The target is a phosphoesterase from Vallitalea, or possibly one domain of it. Its binding site is built mostly from loops, with a few helical residues, and mixes charged side chains with aromatic ones.

Target sequence: MKILVISDTHGNLRNVIKVIKDTKDIDRIIHLGDYERDVEELEIISNVPIDFVPGNCDFNSYAPREKILDFYGLKIFITHGHYYDVKWEYDTILKAAKQKKVDLVLFGHTHVSLVENIDDITIINPGSISLPRDGKGCSFGILEIENNGKFHITIKKMEKKQKNY

The binder is an antibody Fv, which starts as: VH: QVQLVQSGAEVKKPGASVKVSCKAFGYTFTGFSIHWVRQAPGQGLEWVGWINAYTGNKNYAQKFQGRVTMTRDTSISTAYMELSRLRSDDTAVYYCARSGPFDDSEGSMAYWGQGTMVTVSS VL: DIQMTQSPSSVSASVGDRVTIACRASQSISDALNWYQQRPGKAPQLLIYAADDLYSGVPSRFSGSGSGTDFTLTINSLQPEDFATYYCQQYLTKHFTFGGGTKLEIK

Modelled complex:
Amino acid sequence: MKILVISDTHGNLRNVIKVIKDTKDIDRIIHLGDYERDVEELEIISNVPIDFVPGNCDFNSYAPREKILDFYGLKIFITHGHYYDVKWEYDTILKAAKQKKVDLVLFGHTHVSLVENIDDITIINPGSISLPRDGKGCSFGILEIENNGKFHITIKKMEKKQKNY
Amino acid sequence: QVQLVQSGAEVKKPGASVKVSCKAFGYTFTGFSIHWVRQAPGQGLEWVGWINAYTGNKNYAQKFQGRVTMTRDTSISTAYMELSRLRSDDTAVYYCARSGPFDDSEGSMAYWGQGTMVTVSS
Amino acid sequence: DIQMTQSPSSVSASVGDRVTIACRASQSISDALNWYQQRPGKAPQLLIYAADDLYSGVPSRFSGSGSGTDFTLTINSLQPEDFATYYCQQYLTKHFTFGGGTKLEIK
């Protein structure tokens, strides 16, 4: 199973549309918020199931603010992250993840990509595919999950288009 | 429309405690942090701490560690700040403030309560 | 904690003047700086976040600049309602700190 992990699209789907076209065999998309309304357009374009959560800019959302997904026994906590102060610390989101007994945490909000393993929990931020804040360009995640629950996560940067200098 | 309404002025003696309330209107209370900021008469702004309204997690300025307790009641969209072992230099206006709505404004205090005057005198 | 130092502590100016207020951090805070206006007897109001982004409804005569340790608030063409006290505040760490304030007075 190949999952496209994206966050913080902020009404701009140009890069995510390119990623969908350039990435072979995407089975699902996970959208980590800001803006959840972008998911409606993605559902039309991608023709795959989309799991999503609202972000801090999704003011009137009725969607669940966080979810636990289970793919082949791999338990994945998804949240935008703003509820857990992820701009300043990871202790609170890790505490929540331990209480929920999950293997992975996917979050956004900071617009900074991250992959870290802490206390047998892997925390993953794909960065922003539209508005990066780490100076490393727009980014997204590819999460591959095997039938035995083993996984591999890759953070990819959008290729800068070769400009005629 | 976002509004924060605070409890009324308090007069306390040294050694007492005070609990100030901050009731939120016009937004989803658990979606944003509440900060507490004080201002002694004629002085500048001083950050006391924040509470995460969703988790209840707290961060206090080092100066107030051990004397301040921040809580919230999500059923009535209300945050509280309690300051114990009051002394005369705790006399100030105490403000609650809500964080900004955007990623870059989350570390800001975008909406403020009207302030609560706490006077500590013998 | 990160110390925030504002200068000057007060400034006198006339309507129509251009005013510059400085804020210095004791260590680099990148662009994690806000500016607030406080009129006498009122709660503070957010003017600028992330060093140079105007908050919603703030007049364009206000501008912020700087990064790292040195930051500036500029008011172009001062108006009567701009006579107030201005505060900077850092949010790089979870222990927020304010500058001491700059009082802008009518000359």

Numbering runs sequentially along each chain rather than by an antibody scheme, and binder residues are always marked heavy or light. The target's site includes Lys87, Trp88 and Thr92 in helices, and Asn56, Arg65, Tyr83, Asp85, Glu89, His109 and Arg133 among its loop residues. All structures and binding effects here are computed predictions, not laboratory measurements. Each mutant is compared with the parent sequence, meaning the best design up to that point.

## Heavy Gly31Asp

Will the target be bound less tightly after heavy Gly31Asp? No, it is predicted to be bound more tightly. The glycine, in CDR-H1, only grazes target His82 and Tyr83. Aspartate forms a salt bridge with target Arg65 and a hydrogen bond to Tyr83. These additions probably outweigh the hydrogen bond lost between heavy Asp103 and target His109, and the substitution is kept.

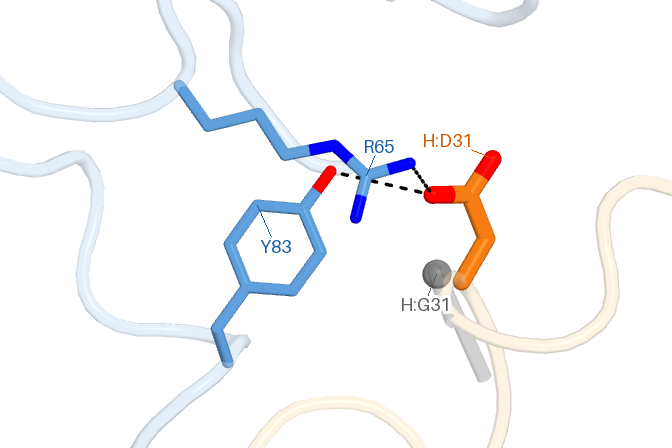
Heavy Gly31Asp, with the old side chain in gray, the new one in orange, and target Arg65 and Tyr83 in blue. Throughout, dashed lines are the polar contacts of just the one model drawn; the description keeps to bonds found in a majority of the models.

## Heavy Asn59Arg

Does heavy Asn59Arg make a better, worse or equivalent binder? A worse one, by prediction. The CDR-H2 asparagine has no lasting contact with the target, whereas arginine pairs with target Glu89. However, heavy Asn57 loses its hydrogen bond to that glutamate, and heavy Glu106 loses its salt bridge with target Lys87. Although two CDR-H3 hydrogen bonds appear, the new charge pair may displace more than it contributes. The parent sequence stands.

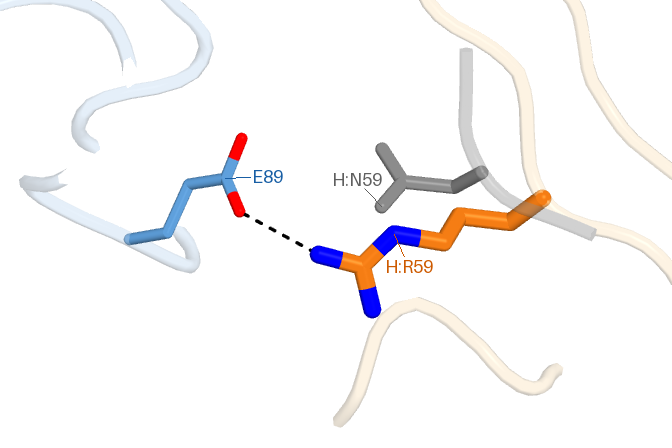
Heavy Asn59Arg beside target Glu89.

## Light Ala32Asp

How would light Ala32Asp change engagement with the target? It strengthens the modelled engagement. Alanine at this CDR-L1 position makes no consistent contact, but aspartate forms a salt bridge with target Lys87. Heavy Glu106 gives up its own bridge to that lysine and packs against it instead, while heavy Asp103 trades a backbone hydrogen bond to Lys87 for contacts with target His109. The lysine seems better served by its new partner, and the substitution is carried forward.

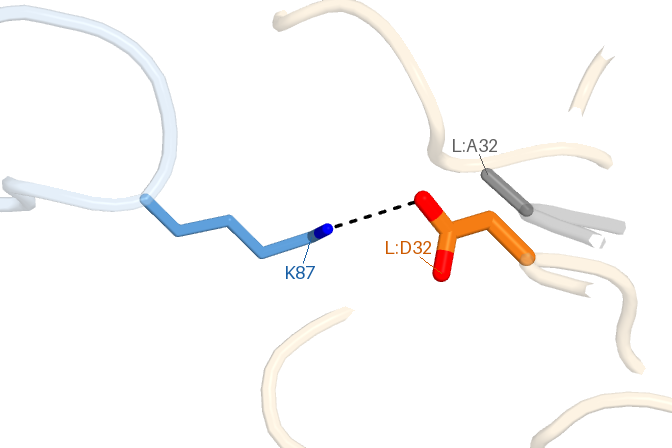
Light Ala32Asp beside target Lys87.

## Heavy Trp50Phe and light Asp32Tyr

Is binding lower or higher after heavy Trp50Phe together with light Asp32Tyr? Predicted binding is lower. The CDR-H2 tryptophan rests against target Trp88, while the smaller phenylalanine merely brushes target Asp85. In the light chain, tyrosine gives up the salt bridge with target Lys87 and hardly reaches target Arg133. Either the lost aromatic packing or the lost charge pair could be responsible, and neither substitution is kept.

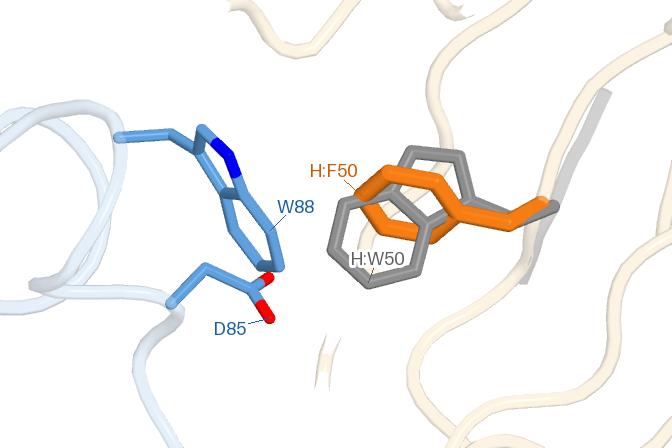
Heavy Trp50Phe with target Asp85 and Trp88.

## Heavy Thr30Asn

Does the heavy Thr30Asn mutant gain or lose affinity relative to the parent sequence? Neither, as its computed affinity is about the same. The CDR-H1 threonine hydrogen-bonds to target Arg65, and asparagine replaces this with a faint contact to target Tyr83. That hydrogen bond therefore seems to contribute little, perhaps because water can satisfy the same groups. The parent sequence is unchanged.

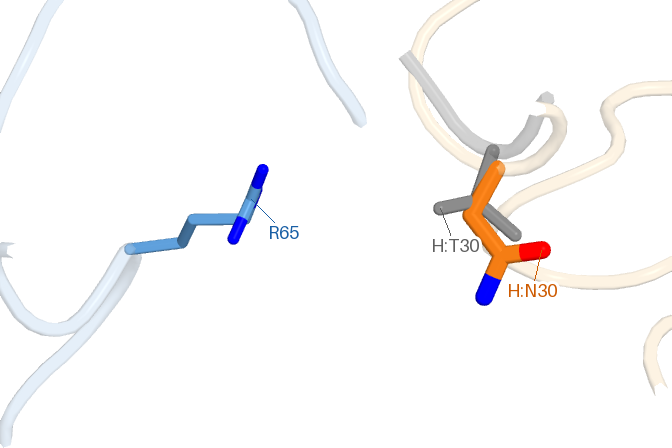
Heavy Thr30Asn near target Arg65.

## Light Asp32Thr

Is the effect of light Asp32Thr on affinity positive, negative or null? The predicted effect is negative. Threonine loses the salt bridge with target Lys87 and finds no stable replacement, and the CDR-H3 contacts that arrived with the aspartate disappear too. Since alanine and threonine both fare worse than aspartate, this position probably needs a negative charge, with polarity alone being insufficient. Light Asp32 stays.

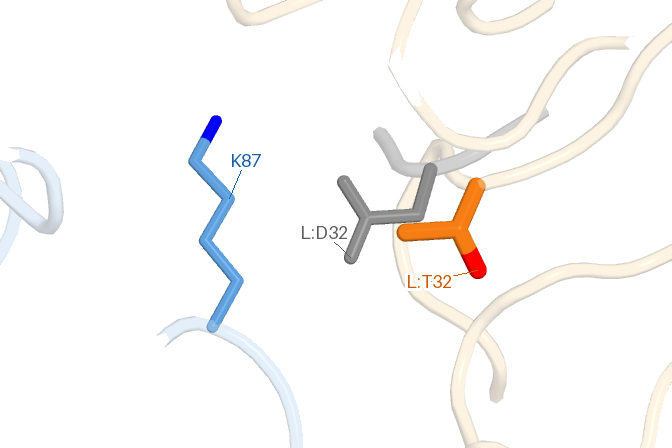
Light Asp32Thr near target Lys87.

## Heavy Pro101Ala

Will heavy Pro101Ala loosen the hold on the target? No, binding is expected to be about equally tight. Both residues lie against target Phe59 from CDR-H3, and alanine also makes a backbone hydrogen bond to target Asn56. A small nonpolar side chain apparently suffices here, even without the rigidity of a ring. With no clear advantage to alanine, the proline is retained.

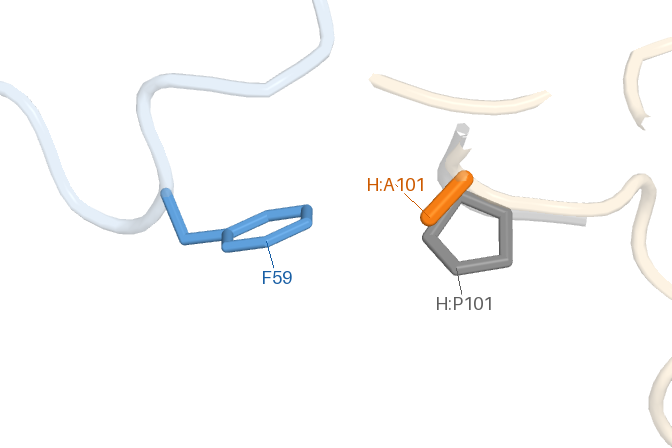
Heavy Pro101Ala beside target Phe59.

## Heavy Asp103Pro

Is the heavy Asp103Pro mutant a better binder, a worse one or an equivalent? It is predicted to be roughly equivalent. This CDR-H3 aspartate hydrogen-bonds to target Asn56, His109 and His111 and pairs with Arg133, but it also sits near the negative charges of target Asp8 and Asp34. Proline exchanges all this for packing against target Thr110.

Elsewhere, heavy Asp31 gains contacts with target Asn56 and His82, while some other heavy-chain packing is lost. Relief from repulsion may offset the missing bonds, so a well-connected residue is not necessarily indispensable. The parent sequence keeps its aspartate.

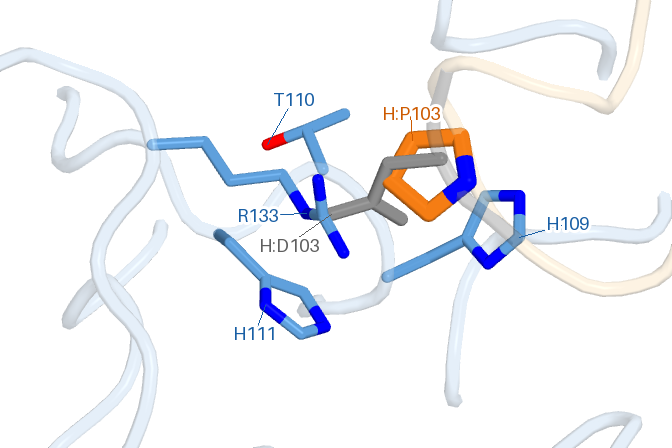
Heavy Asp103Pro, with the old binder laid onto the new pose, among target His109, Thr110, His111 and Arg133.

## Heavy Asn57Leu and light Tyr91Val

What do heavy Asn57Leu and light Tyr91Val together do to engagement? They weaken it in the prediction. In CDR-H2, leucine packs against target Thr92 but cannot reproduce the asparagine's hydrogen bond to target Glu89. In CDR-L3, valine preserves the backbone hydrogen bond to target Trp88 but loses the tyrosine's packing against Lys87. Either loss might matter, and the pair is set aside.

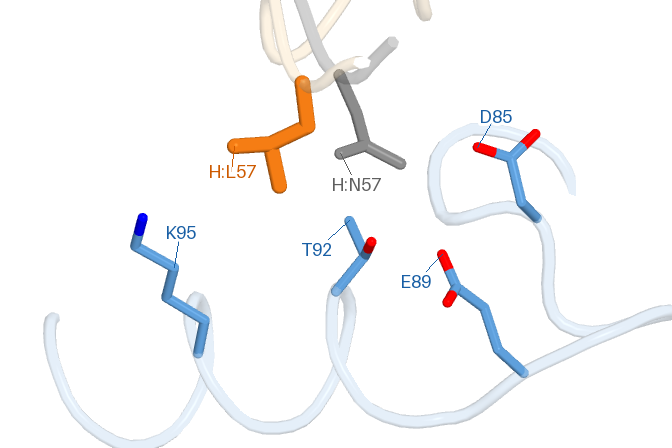
Heavy Asn57Leu with target Asp85, Glu89, Thr92 and Lys95.

## Heavy Tyr54Asp

Does heavy Tyr54Asp leave binding lower or higher? Computed binding is lower. The CDR-H2 tyrosine lies against target Arg65 and Tyr83 and hydrogen-bonds to Glu66. Aspartate still contacts Tyr83 and gains a salt bridge with Arg65, but the Glu66 bond goes, as do contacts made by heavy Thr30, Asp31 and Thr55. Because heavy Asp31 already pairs with that arginine, a second acid may offer less than the ring it replaces. The tyrosine remains.

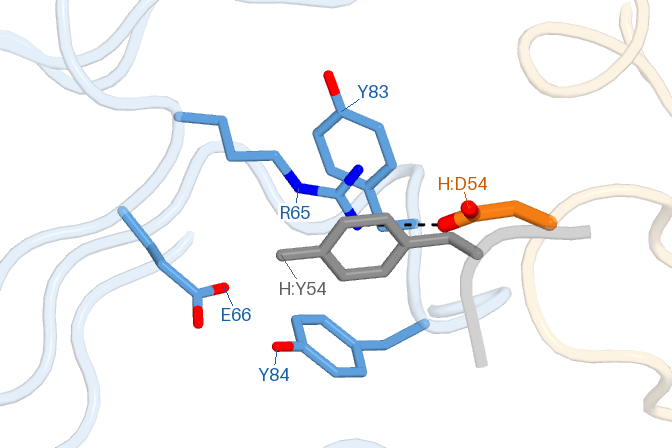
Heavy Tyr54Asp among target Arg65, Glu66, Tyr83 and Tyr84.

## Heavy Ser33Asn and heavy Phe102Asp

Does a mutant carrying heavy Ser33Asn and heavy Phe102Asp gain or lose affinity? It is predicted to gain. The CDR-H1 serine scarcely reaches target Asp85, whereas the longer asparagine hydrogen-bonds to it. In CDR-H3, phenylalanine skims target Asn56 and Cys57, and aspartate skims only Asn56, so contacts reveal little about that change. The new hydrogen bond is a plausible cause, but the two effects cannot be separated. Both substitutions enter the parent sequence.

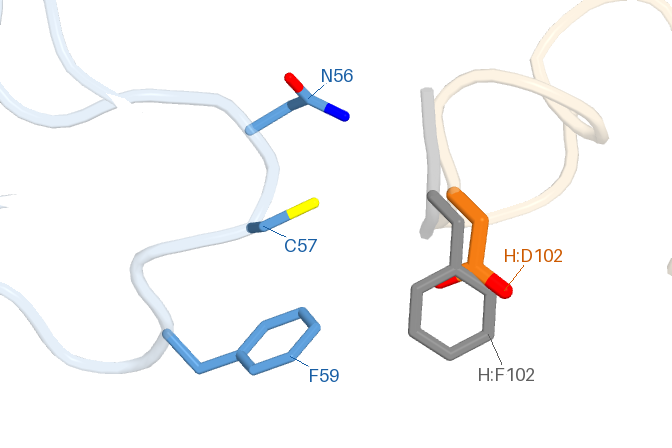
Heavy Phe102Asp near target Asn56, Cys57 and Phe59.

## Heavy Asn33Asp and light Leu92Ile

Do heavy Asn33Asp and light Leu92Ile have a positive, negative or null effect on affinity? Their modelled effect is negative. The heavy-chain substitution replaces a hydrogen bond to target Asp85 with two negative charges close together. In CDR-L3, leucine and isoleucine both make only a glancing contact with target Trp88. Repulsion is the likelier explanation, although neither substitution is tested alone, and both are dropped.

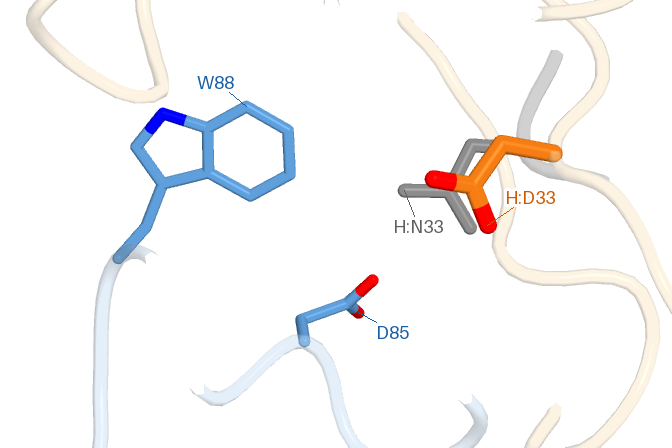
Heavy Asn33Asp with target Asp85 and Trp88.

## Heavy Asp31Tyr and heavy Pro101Val

Will the target be held less tightly after heavy Asp31Tyr and heavy Pro101Val? Yes, less tightly, according to the prediction. Tyrosine packs against target Arg65 and Tyr83 but forfeits the aspartate's salt bridge and hydrogen bond to them. Valine contacts target Phe59 and makes a backbone hydrogen bond to Asn56, which the proline only brushes in this parent sequence. That suggests the cost lies at heavy position 31, though the valine could share in it. Neither substitution is adopted.

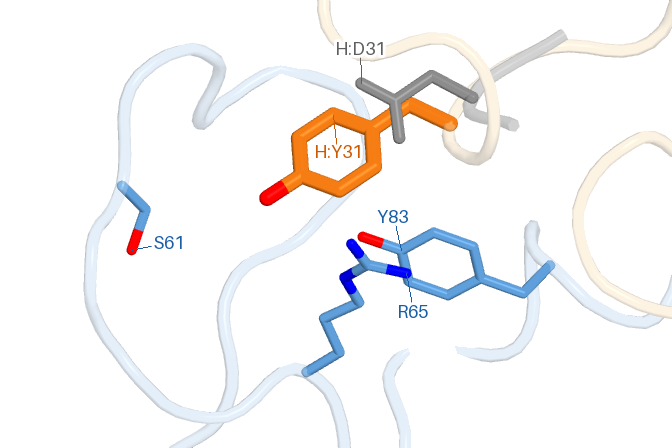
Heavy Asp31Tyr with target Ser61, Arg65 and Tyr83.

## Heavy Thr30Ile

Does heavy Thr30Ile give a better, worse or equivalent binder? A better binder is predicted. Threonine's hydrogen bond to target Arg65 gives way to isoleucine packing against the same residue. Arginine has a stretch of nonpolar carbons as well as a charged tip, and nonpolar contact may be worth more at this position. This fits the asparagine mutant, which loses the hydrogen bond at no evident cost. The isoleucine is kept.

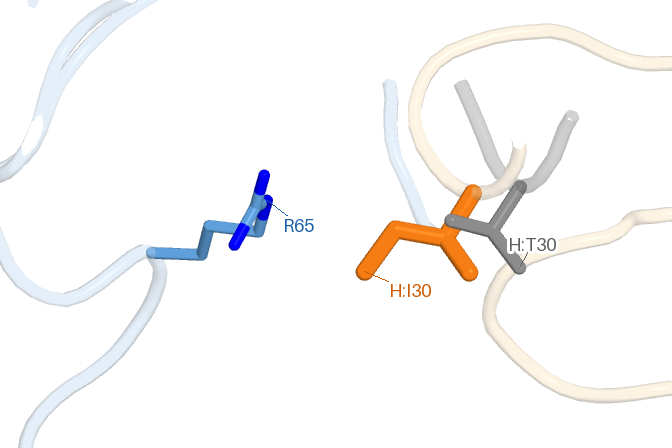
Heavy Thr30Ile beside target Arg65.

## What the predictions favor

The best design combines heavy Thr30Ile, Gly31Asp, Ser33Asn and Phe102Asp with light Ala32Asp. It is predicted to bind far better than the starting design, and its interface is modelled with confidence.

Its sequence is: VH: QVQLVQSGAEVKKPGASVKVSCKAFGYTFIDFNIHWVRQAPGQGLEWVGWINAYTGNKNYAQKFQGRVTMTRDTSISTAYMELSRLRSDDTAVYYCARSGPDDDSEGSMAYWGQGTMVTVSS VL: DIQMTQSPSSVSASVGDRVTIACRASQSISDDLNWYQQRPGKAPQLLIYAADDLYSGVPSRFSGSGSGTDFTLTINSLQPEDFATYYCQQYLTKHFTFGGGTKLEIK

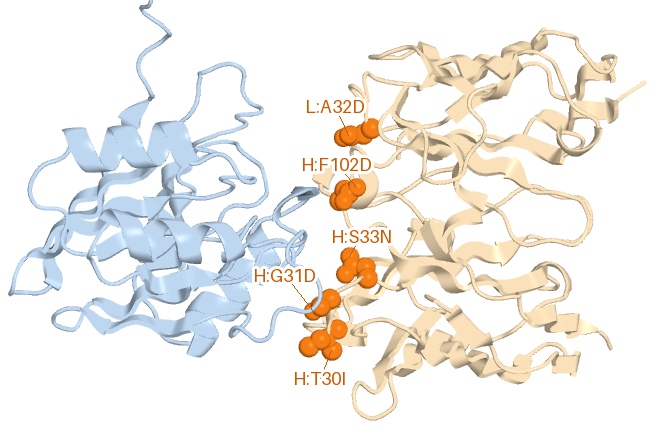
The whole final complex, with the target in pale blue, the binder in pale orange, and side chains that differ from the start as orange spheres.

The predictions favor acids at heavy 31 and light 32, facing target Arg65 and Lys87. Around that arginine, they also prefer packing from nonpolar heavy Ile30 and aromatic heavy Tyr54. Target Asp85 appears suited to neutral hydrogen-bond donors, supplied by heavy Asn33 and Asn52. Target Trp88 is surrounded by heavy Trp50 and Glu106 and by light Tyr91, Lys94 and Phe96, with the lysine also pairing with target Glu89. In CDR-H3, heavy Asp104 pairs with target Arg133, while heavy 101 tolerates alanine and heavy 103 tolerates proline.

The same predictions argue against removing the charge at light 32, or placing arginine at heavy 59 or aspartate at heavy 54. Paired substitutions also suggest, less firmly, avoiding an acid next to target Asp85 and keeping the large rings at heavy 50 and light 91. On this target, a new salt bridge seems to help only when it does not cost too much of the surrounding packing and hydrogen bonding.